# Substitutions in a minibinder against a DUF3850 domain-containing protein

Target, a bacterial DUF3850 domain-containing protein: MNHELKTWPPYYQAIIDGKKRFEIRKNDRCFSIGDVLRLREYDPAKELDPITEKYTGRYCYVRVDYVLSDFLALEEDYVAMSITLIN

Starting minibinder: SEFKELIKEYDEMELPGMAEAAQLAQIMIKNGAEKKFFEMAEDLLLLELEYFKKNGDKEGIEKFRSALKKLNELVEKHGFKKFEKVEELLKQ

Here is the predicted structure of the unmutated complex.
Amino acid sequence: MNHELKTWPPYYQAIIDGKKRFEIRKNDRCFSIGDVLRLREYDPAKELDPITEKYTGRYCYVRVDYVLSDFLALEEDYVAMSITLIN
Amino acid sequence: SEFKELIKEYDEMELPGMAEAAQLAQIMIKNGAEKKFFEMAEDLLLLELEYFKKNGDKEGIEKFRSALKKLNELVEKHGFKKFEKVEELLKQ
């Protein structure tokens, strides 16, 4: 239903700019159409903070509009998702 | 498949853009050269390389260089052009 994903700054920015409207991820959470993803900006270059870790504090919500699984061109265990930014 | 080992390797190396780009390249190869998949993969690679360069991450750049070499060899093996714009940015 709701899933939380780490998203590196350049991909986070591309998503909020409307330029990246897809995610290809290992399907370790059983992603489904209608799911809401909380994309948390996570910067590996940030110094580790004992409370915030490497999260920058930015996040956005996207809705999964379509899930492509069992597609022969994708590796097993992976899904391609189309996503739409919400608010 | 041929990309399975590379994608697993890129995930373990913490190169998420390279891993996602490799998936797009596989789609391109198996579905007969959709130019959009090449462009999408190229954009992800450029974003990842620019991130490492902006942060002065020499280790990240060397990982990216090694990974890009392998990805380019595989796409070329299948008759598709290499990600030359990414290679050009890597030289800067």

All structures and effects on binding described here are computed predictions, not measurements.

## Helix 3 at the target's aromatic patch

Binder L44 packs against target Y11, K20 and F22, and its backbone hydrogen-bonds to Y11. What is the net effect of L44F on binding?

Prediction: A large net loss, with no reliable bound structure. A rigid phenyl ring is probably too bulky for the space leucine fills.

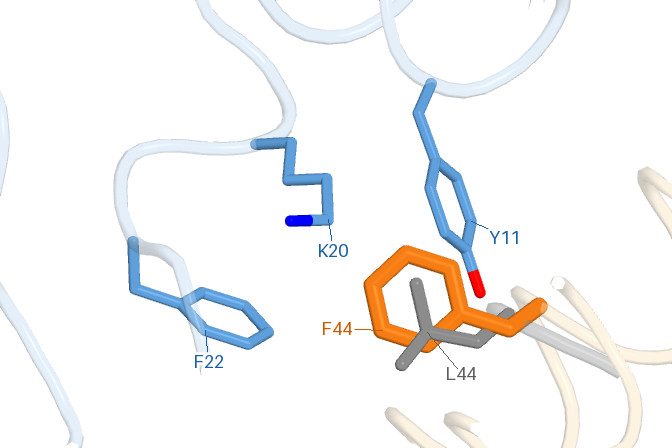
L44F near target Y11, K20 and F22, with the old side chain gray, the new one orange and target residues blue. Here and below, any dashes link polar atoms that lie close in one sampled model; the text goes by what most predictions agree on, which may be fewer bonds.

Binder Y51 lies against target W8, P9, P10 and D43, hydrogen-bonding to D43 and the backbone of A45. Is the Y51R variant worth pursuing?

Prediction: No, it binds far worse and has no convincing placement. Arginine can donate hydrogen bonds, but likely cannot replace an aromatic ring against tryptophan and proline.

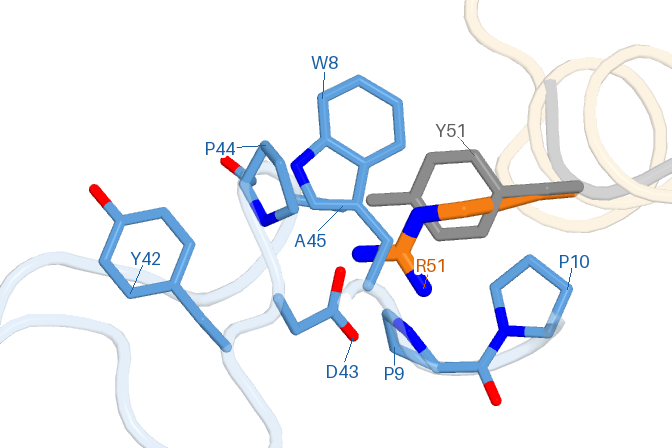
Y51R laid onto the earlier design's pose, with target W8, P9, P10, Y42, D43, P44 and A45.

## Around the target's Y11 and its L72–Y78 stretch

In helix 1, binder K4 rests on target E75 and hydrogen-bonds to it through the backbone. Should I worry that K4E might wreck binding?

Prediction: Yes, binding worsens sharply and the complex becomes uncertain. The substitution puts a negative charge beside E75, so repulsion is a plausible cause.

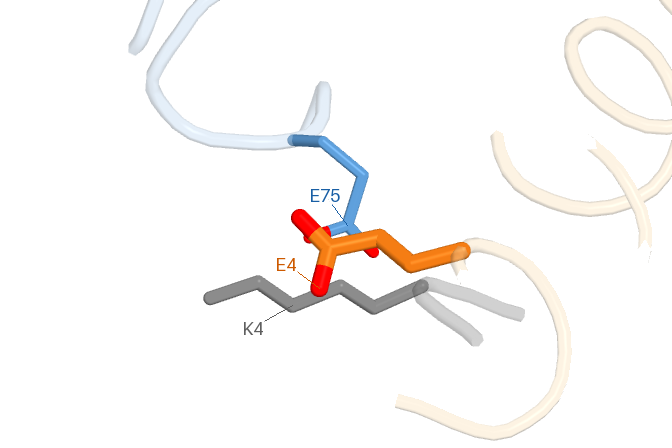
K4E beside target E75.

Binder G17, in helix 2, only grazes target Y11. Should G17A go into an affinity-maturation round?

Prediction: No, it seems to undermine binding, and no dependable pose emerges. Even a methyl group may crowd the helix's approach to Y11.

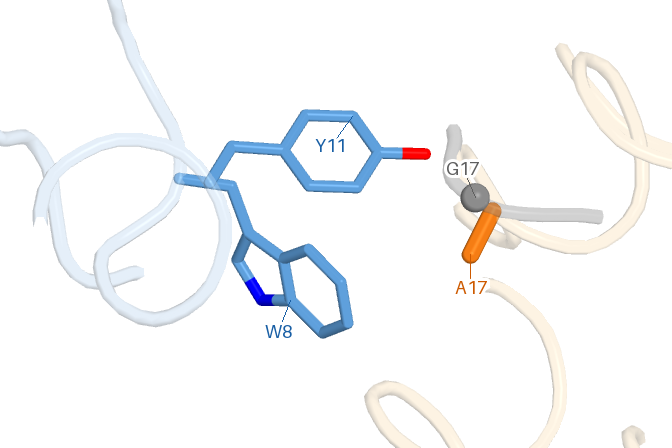
G17A with target W8 and Y11.

Binder K30, in helix 2, touches target A73 and hydrogen-bonds to the backbone of L72. What does K30Q do to binding?

Prediction: Nothing notable, and the baseline, the best design so far, keeps lysine. Glutamine still touches A73 and bonds to that residue's backbone instead, suggesting that the positive charge is dispensable.

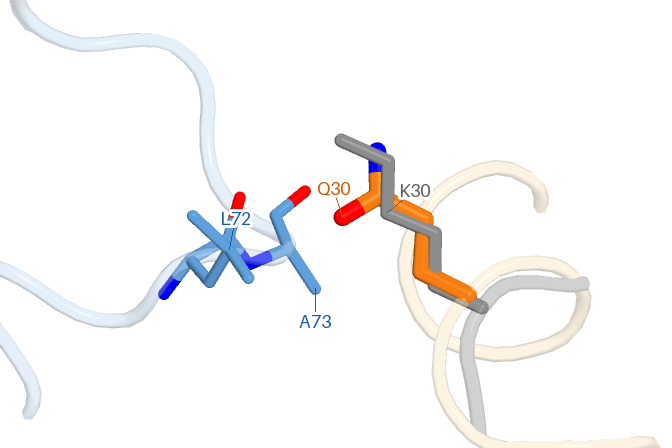
K30Q with target L72 and A73.

Binder E48, in helix 3, hydrogen-bonds to target Y11. In short, what is the expected effect of E48F?

Prediction: Diminished binding, with the binder's placement left in doubt. Phenylalanine cannot accept a hydrogen bond from the tyrosine hydroxyl, which may explain the loss.

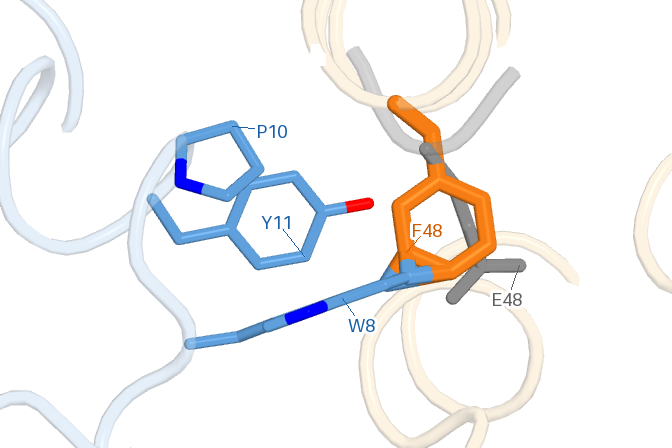
E48F with target W8, P10 and Y11.

Binder Q23, in helix 2, packs against target I24 and Y78. What is the net effect of giving the baseline Q23E?

Prediction: A net loss, without a trustworthy bound structure. The shape hardly changes, so the likely cost is a charge pressed against a largely nonpolar surface.

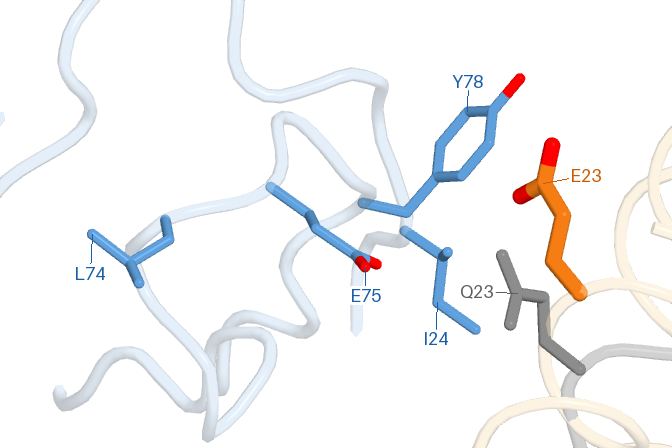
Q23E with target I24, L74, E75 and Y78.

Binder I27, a turn further along, contacts target A73 and L74. Is the I27F variant worth pursuing?

Prediction: Not for binding, which is about the same, so isoleucine stays. The ring lies on L72 and A73, while binder Q26 and K30 lose their hydrogen bonds to this loop's backbone. The new packing may just offset those losses.

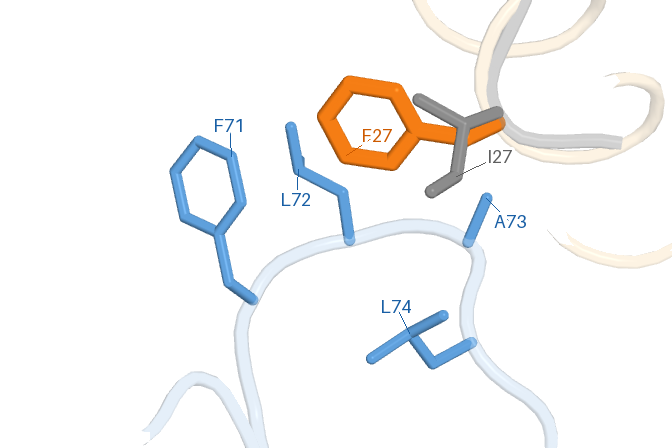
I27F with target F71, L72, A73 and L74.

## Behind the interface and along helix 3

Binder I29, in helix 2, makes no lasting contact with the target. Should I be concerned about I29V?

Prediction: Yes, binding worsens and the docking becomes unreliable. Target contacts do not explain this, though a smaller side chain might loosen the binder's own packing.

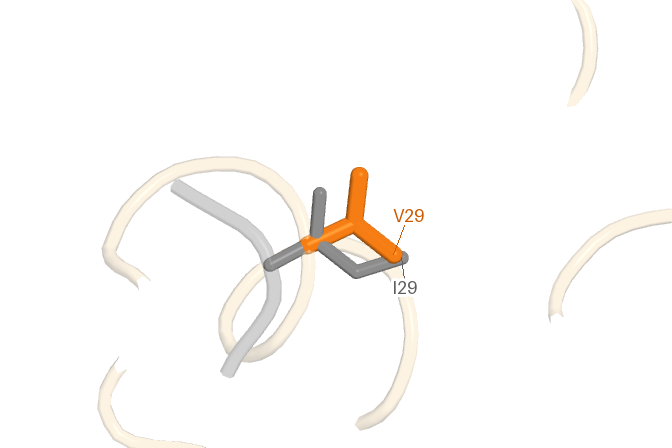
I29V, with no target residue close enough to draw.

Binder F38, in helix 3, also has no consistent target contact. Should F38K go into affinity maturation?

Prediction: Yes, it seems to boost binding, and this variant becomes the baseline. Lysine does not engage the target either, and binder L44 loses its backbone hydrogen bond to Y11. The contacts leave the gain unexplained.

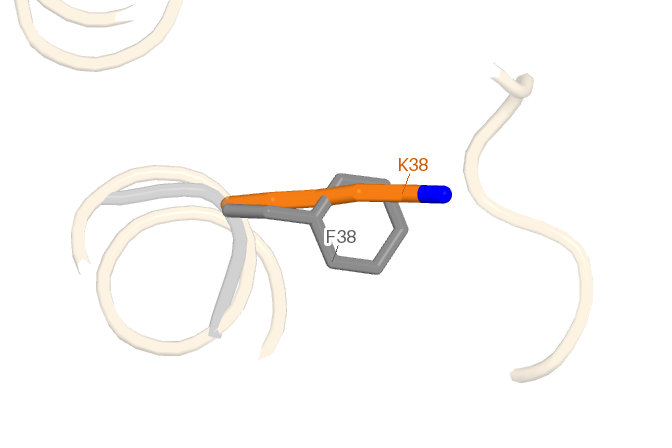
F38K, with no target residue close enough to draw.

In this baseline, binder Y51 still packs on target W8, P9 and P10 and hydrogen-bonds to D43 and the A45 backbone. What does Y51A do to binding?

Prediction: It weakens binding greatly, leaving no credible pose. Together with the arginine variant, this suggests that the site needs tyrosine's combination of a flat ring and a hydroxyl.

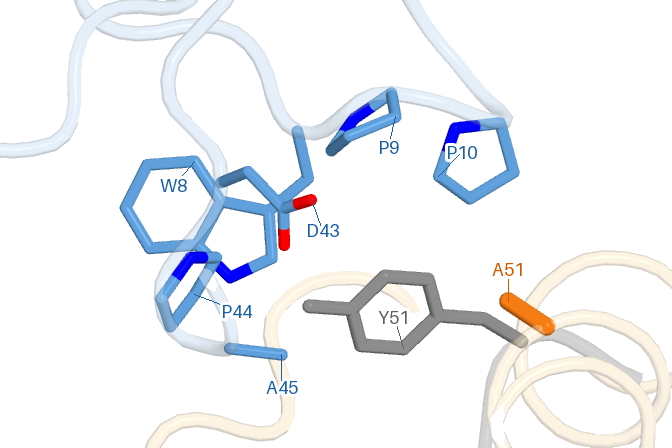
Y51A with target W8, P9, P10, D43, P44 and A45.

Binder N55, further along helix 3, just brushes target A45. What is the expected effect of N55L?

Prediction: Diminished binding, although binder L44 regains its backbone hydrogen bond to Y11. Leucine makes equally little contact with A45, so it may add exposed nonpolar surface for no return.

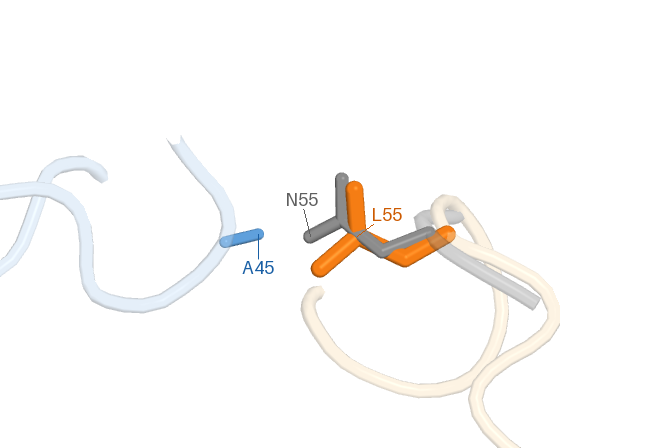
N55L beside target A45.

Binder F52, in helix 3, packs against target W8. What is the net effect of F52V?

Prediction: A large net loss in binding. Valine keeps no stable contact with the target, probably because it is too short to cover the tryptophan as the ring does.

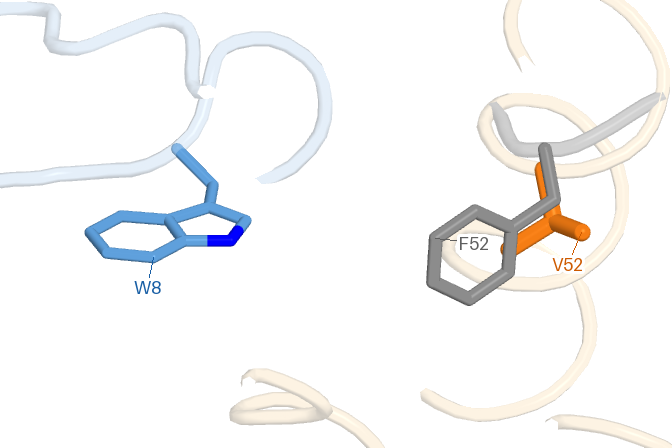
F52V beside target W8.

## The target's E75, Y78 and W8

Binder A19, in helix 2, has no persistent target contact. Is the A19V variant worth pursuing?

Prediction: Yes, it binds better and becomes the baseline, keeping F38K. Valine reaches target Y78, and binder N55 settles onto A45. Binder D11 loses its hydrogen bond to Y78, while binder E20 and Q26 stop packing on F22 and E75, respectively. The added nonpolar contact with Y78 seems to outweigh these losses.

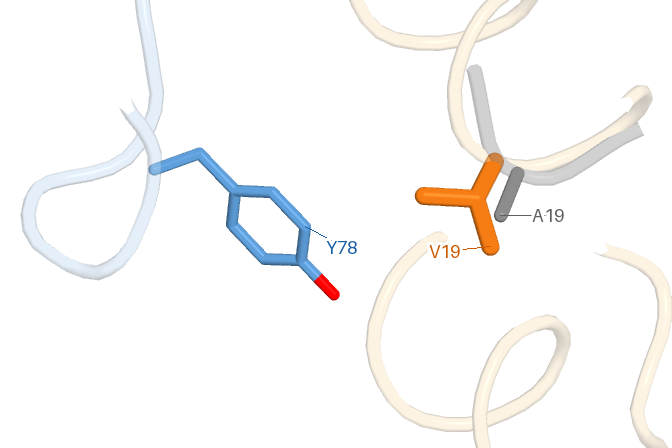
A19V beside target Y78.

Binder F3, in helix 1, makes only glancing contact with target E75. Might F3Y damage binding?

Prediction: No, it seems to leave binding alone, and the baseline keeps phenylalanine. Tyrosine packs on E75, but this contact with a charged loop residue apparently adds little.

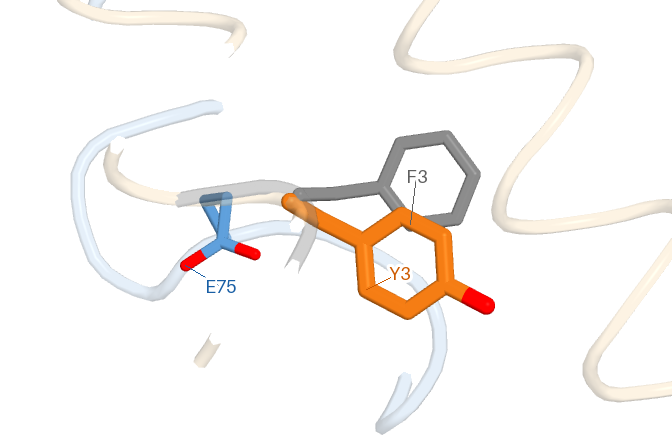
F3Y beside target E75.

Binder Q23 now touches target I24, L74, E75 and Y78 and hydrogen-bonds to the E75 backbone. Should Q23Y go into affinity maturation?

Prediction: Yes, it seems to boost binding, and it joins F38K and A19V in the baseline. Tyrosine packs against I24, Y78 and A80. Binder D11 recovers its hydrogen bond to Y78 and binder P16 meets Y11, while binder I27 leaves A73 and binder K30 loses its bond to the L72 backbone. A broad, uncharged ring likely suits this nonpolar strand surface, consistent with glutamate faring poorly here.

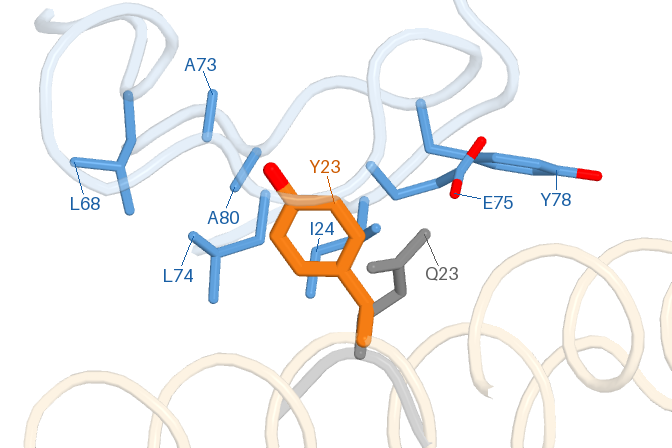
Q23Y with target I24, L68, A73, L74, E75, Y78 and A80.

Binder F52 still rests on target W8. What does F52M do to binding?

Prediction: It weakens binding greatly, and the baseline stands. Methionine fails to hold W8. Binder D11 and E48 lose their hydrogen bonds to Y78 and Y11, and binder Y23 leaves A80, although binder L44 regains its backbone bond to Y11. Since neither valine nor methionine replaces phenylalanine, the aromatic ring probably matters more than nonpolar character alone.

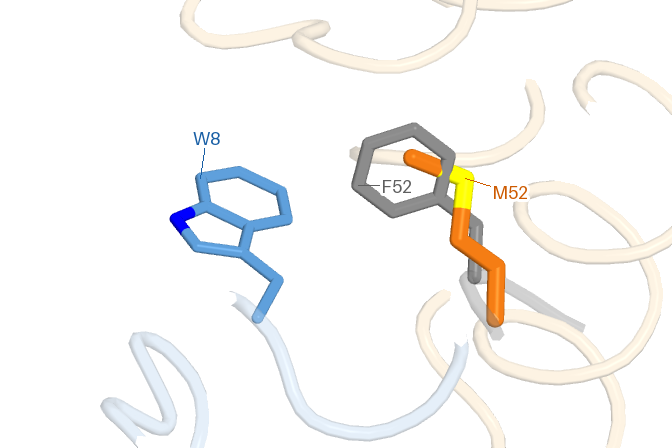
F52M beside target W8.

## What this target wants from a binder

The best design carries A19V, Q23Y and F38K. It is predicted to bind far better than the starting design, with a confidently modelled interface.

Final minibinder: SEFKELIKEYDEMELPGMVEAAYLAQIMIKNGAEKKFKEMAEDLLLLELEYFKKNGDKEGIEKFRSALKKLNELVEKHGFKKFEKVEELLKQ

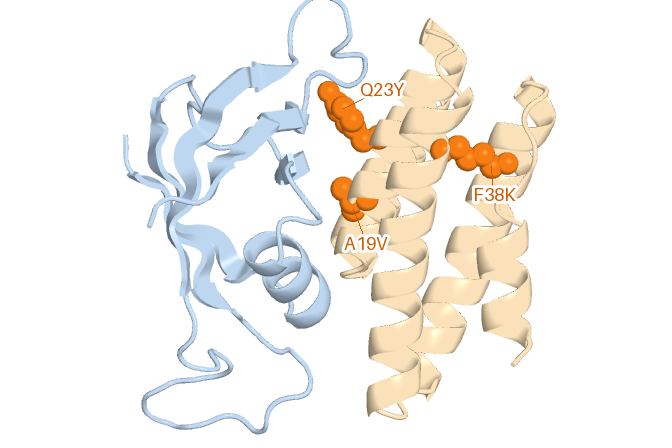
The final complex, with the target pale blue, the binder pale orange and side chains that differ from the start as orange spheres.

Around target W8, P9 and P10, the predictions favor aromatic side chains on helix 3. Binder F52 covers W8, while binder Y51 combines ring packing with hydrogen bonds to D43 and the A45 backbone. Near target Y11, they favor a close fit: leucine at binder position 44, glycine at 17 and a hydrogen-bonding glutamate at 48.

On the strand surface formed by target I24, Y78 and A80, they favor more nonpolar coverage, supplied by binder V19 and Y23. Binder L24 and M40 pack on target F22, and binder E20 forms a salt bridge with target K20, though these positions are untested. Away from the interface, lysine is preferred to phenylalanine at binder position 38, and isoleucine to valine at 29, for reasons the contacts do not reveal.

Binder positions 3, 27 and 30 tolerate the substitutions tried, with no predicted gain. The predictions argue against removing the rings at binder positions 51 and 52, adding bulk at 17 or 44, placing a negative charge at 4 or 23, and making 48 or 55 nonpolar.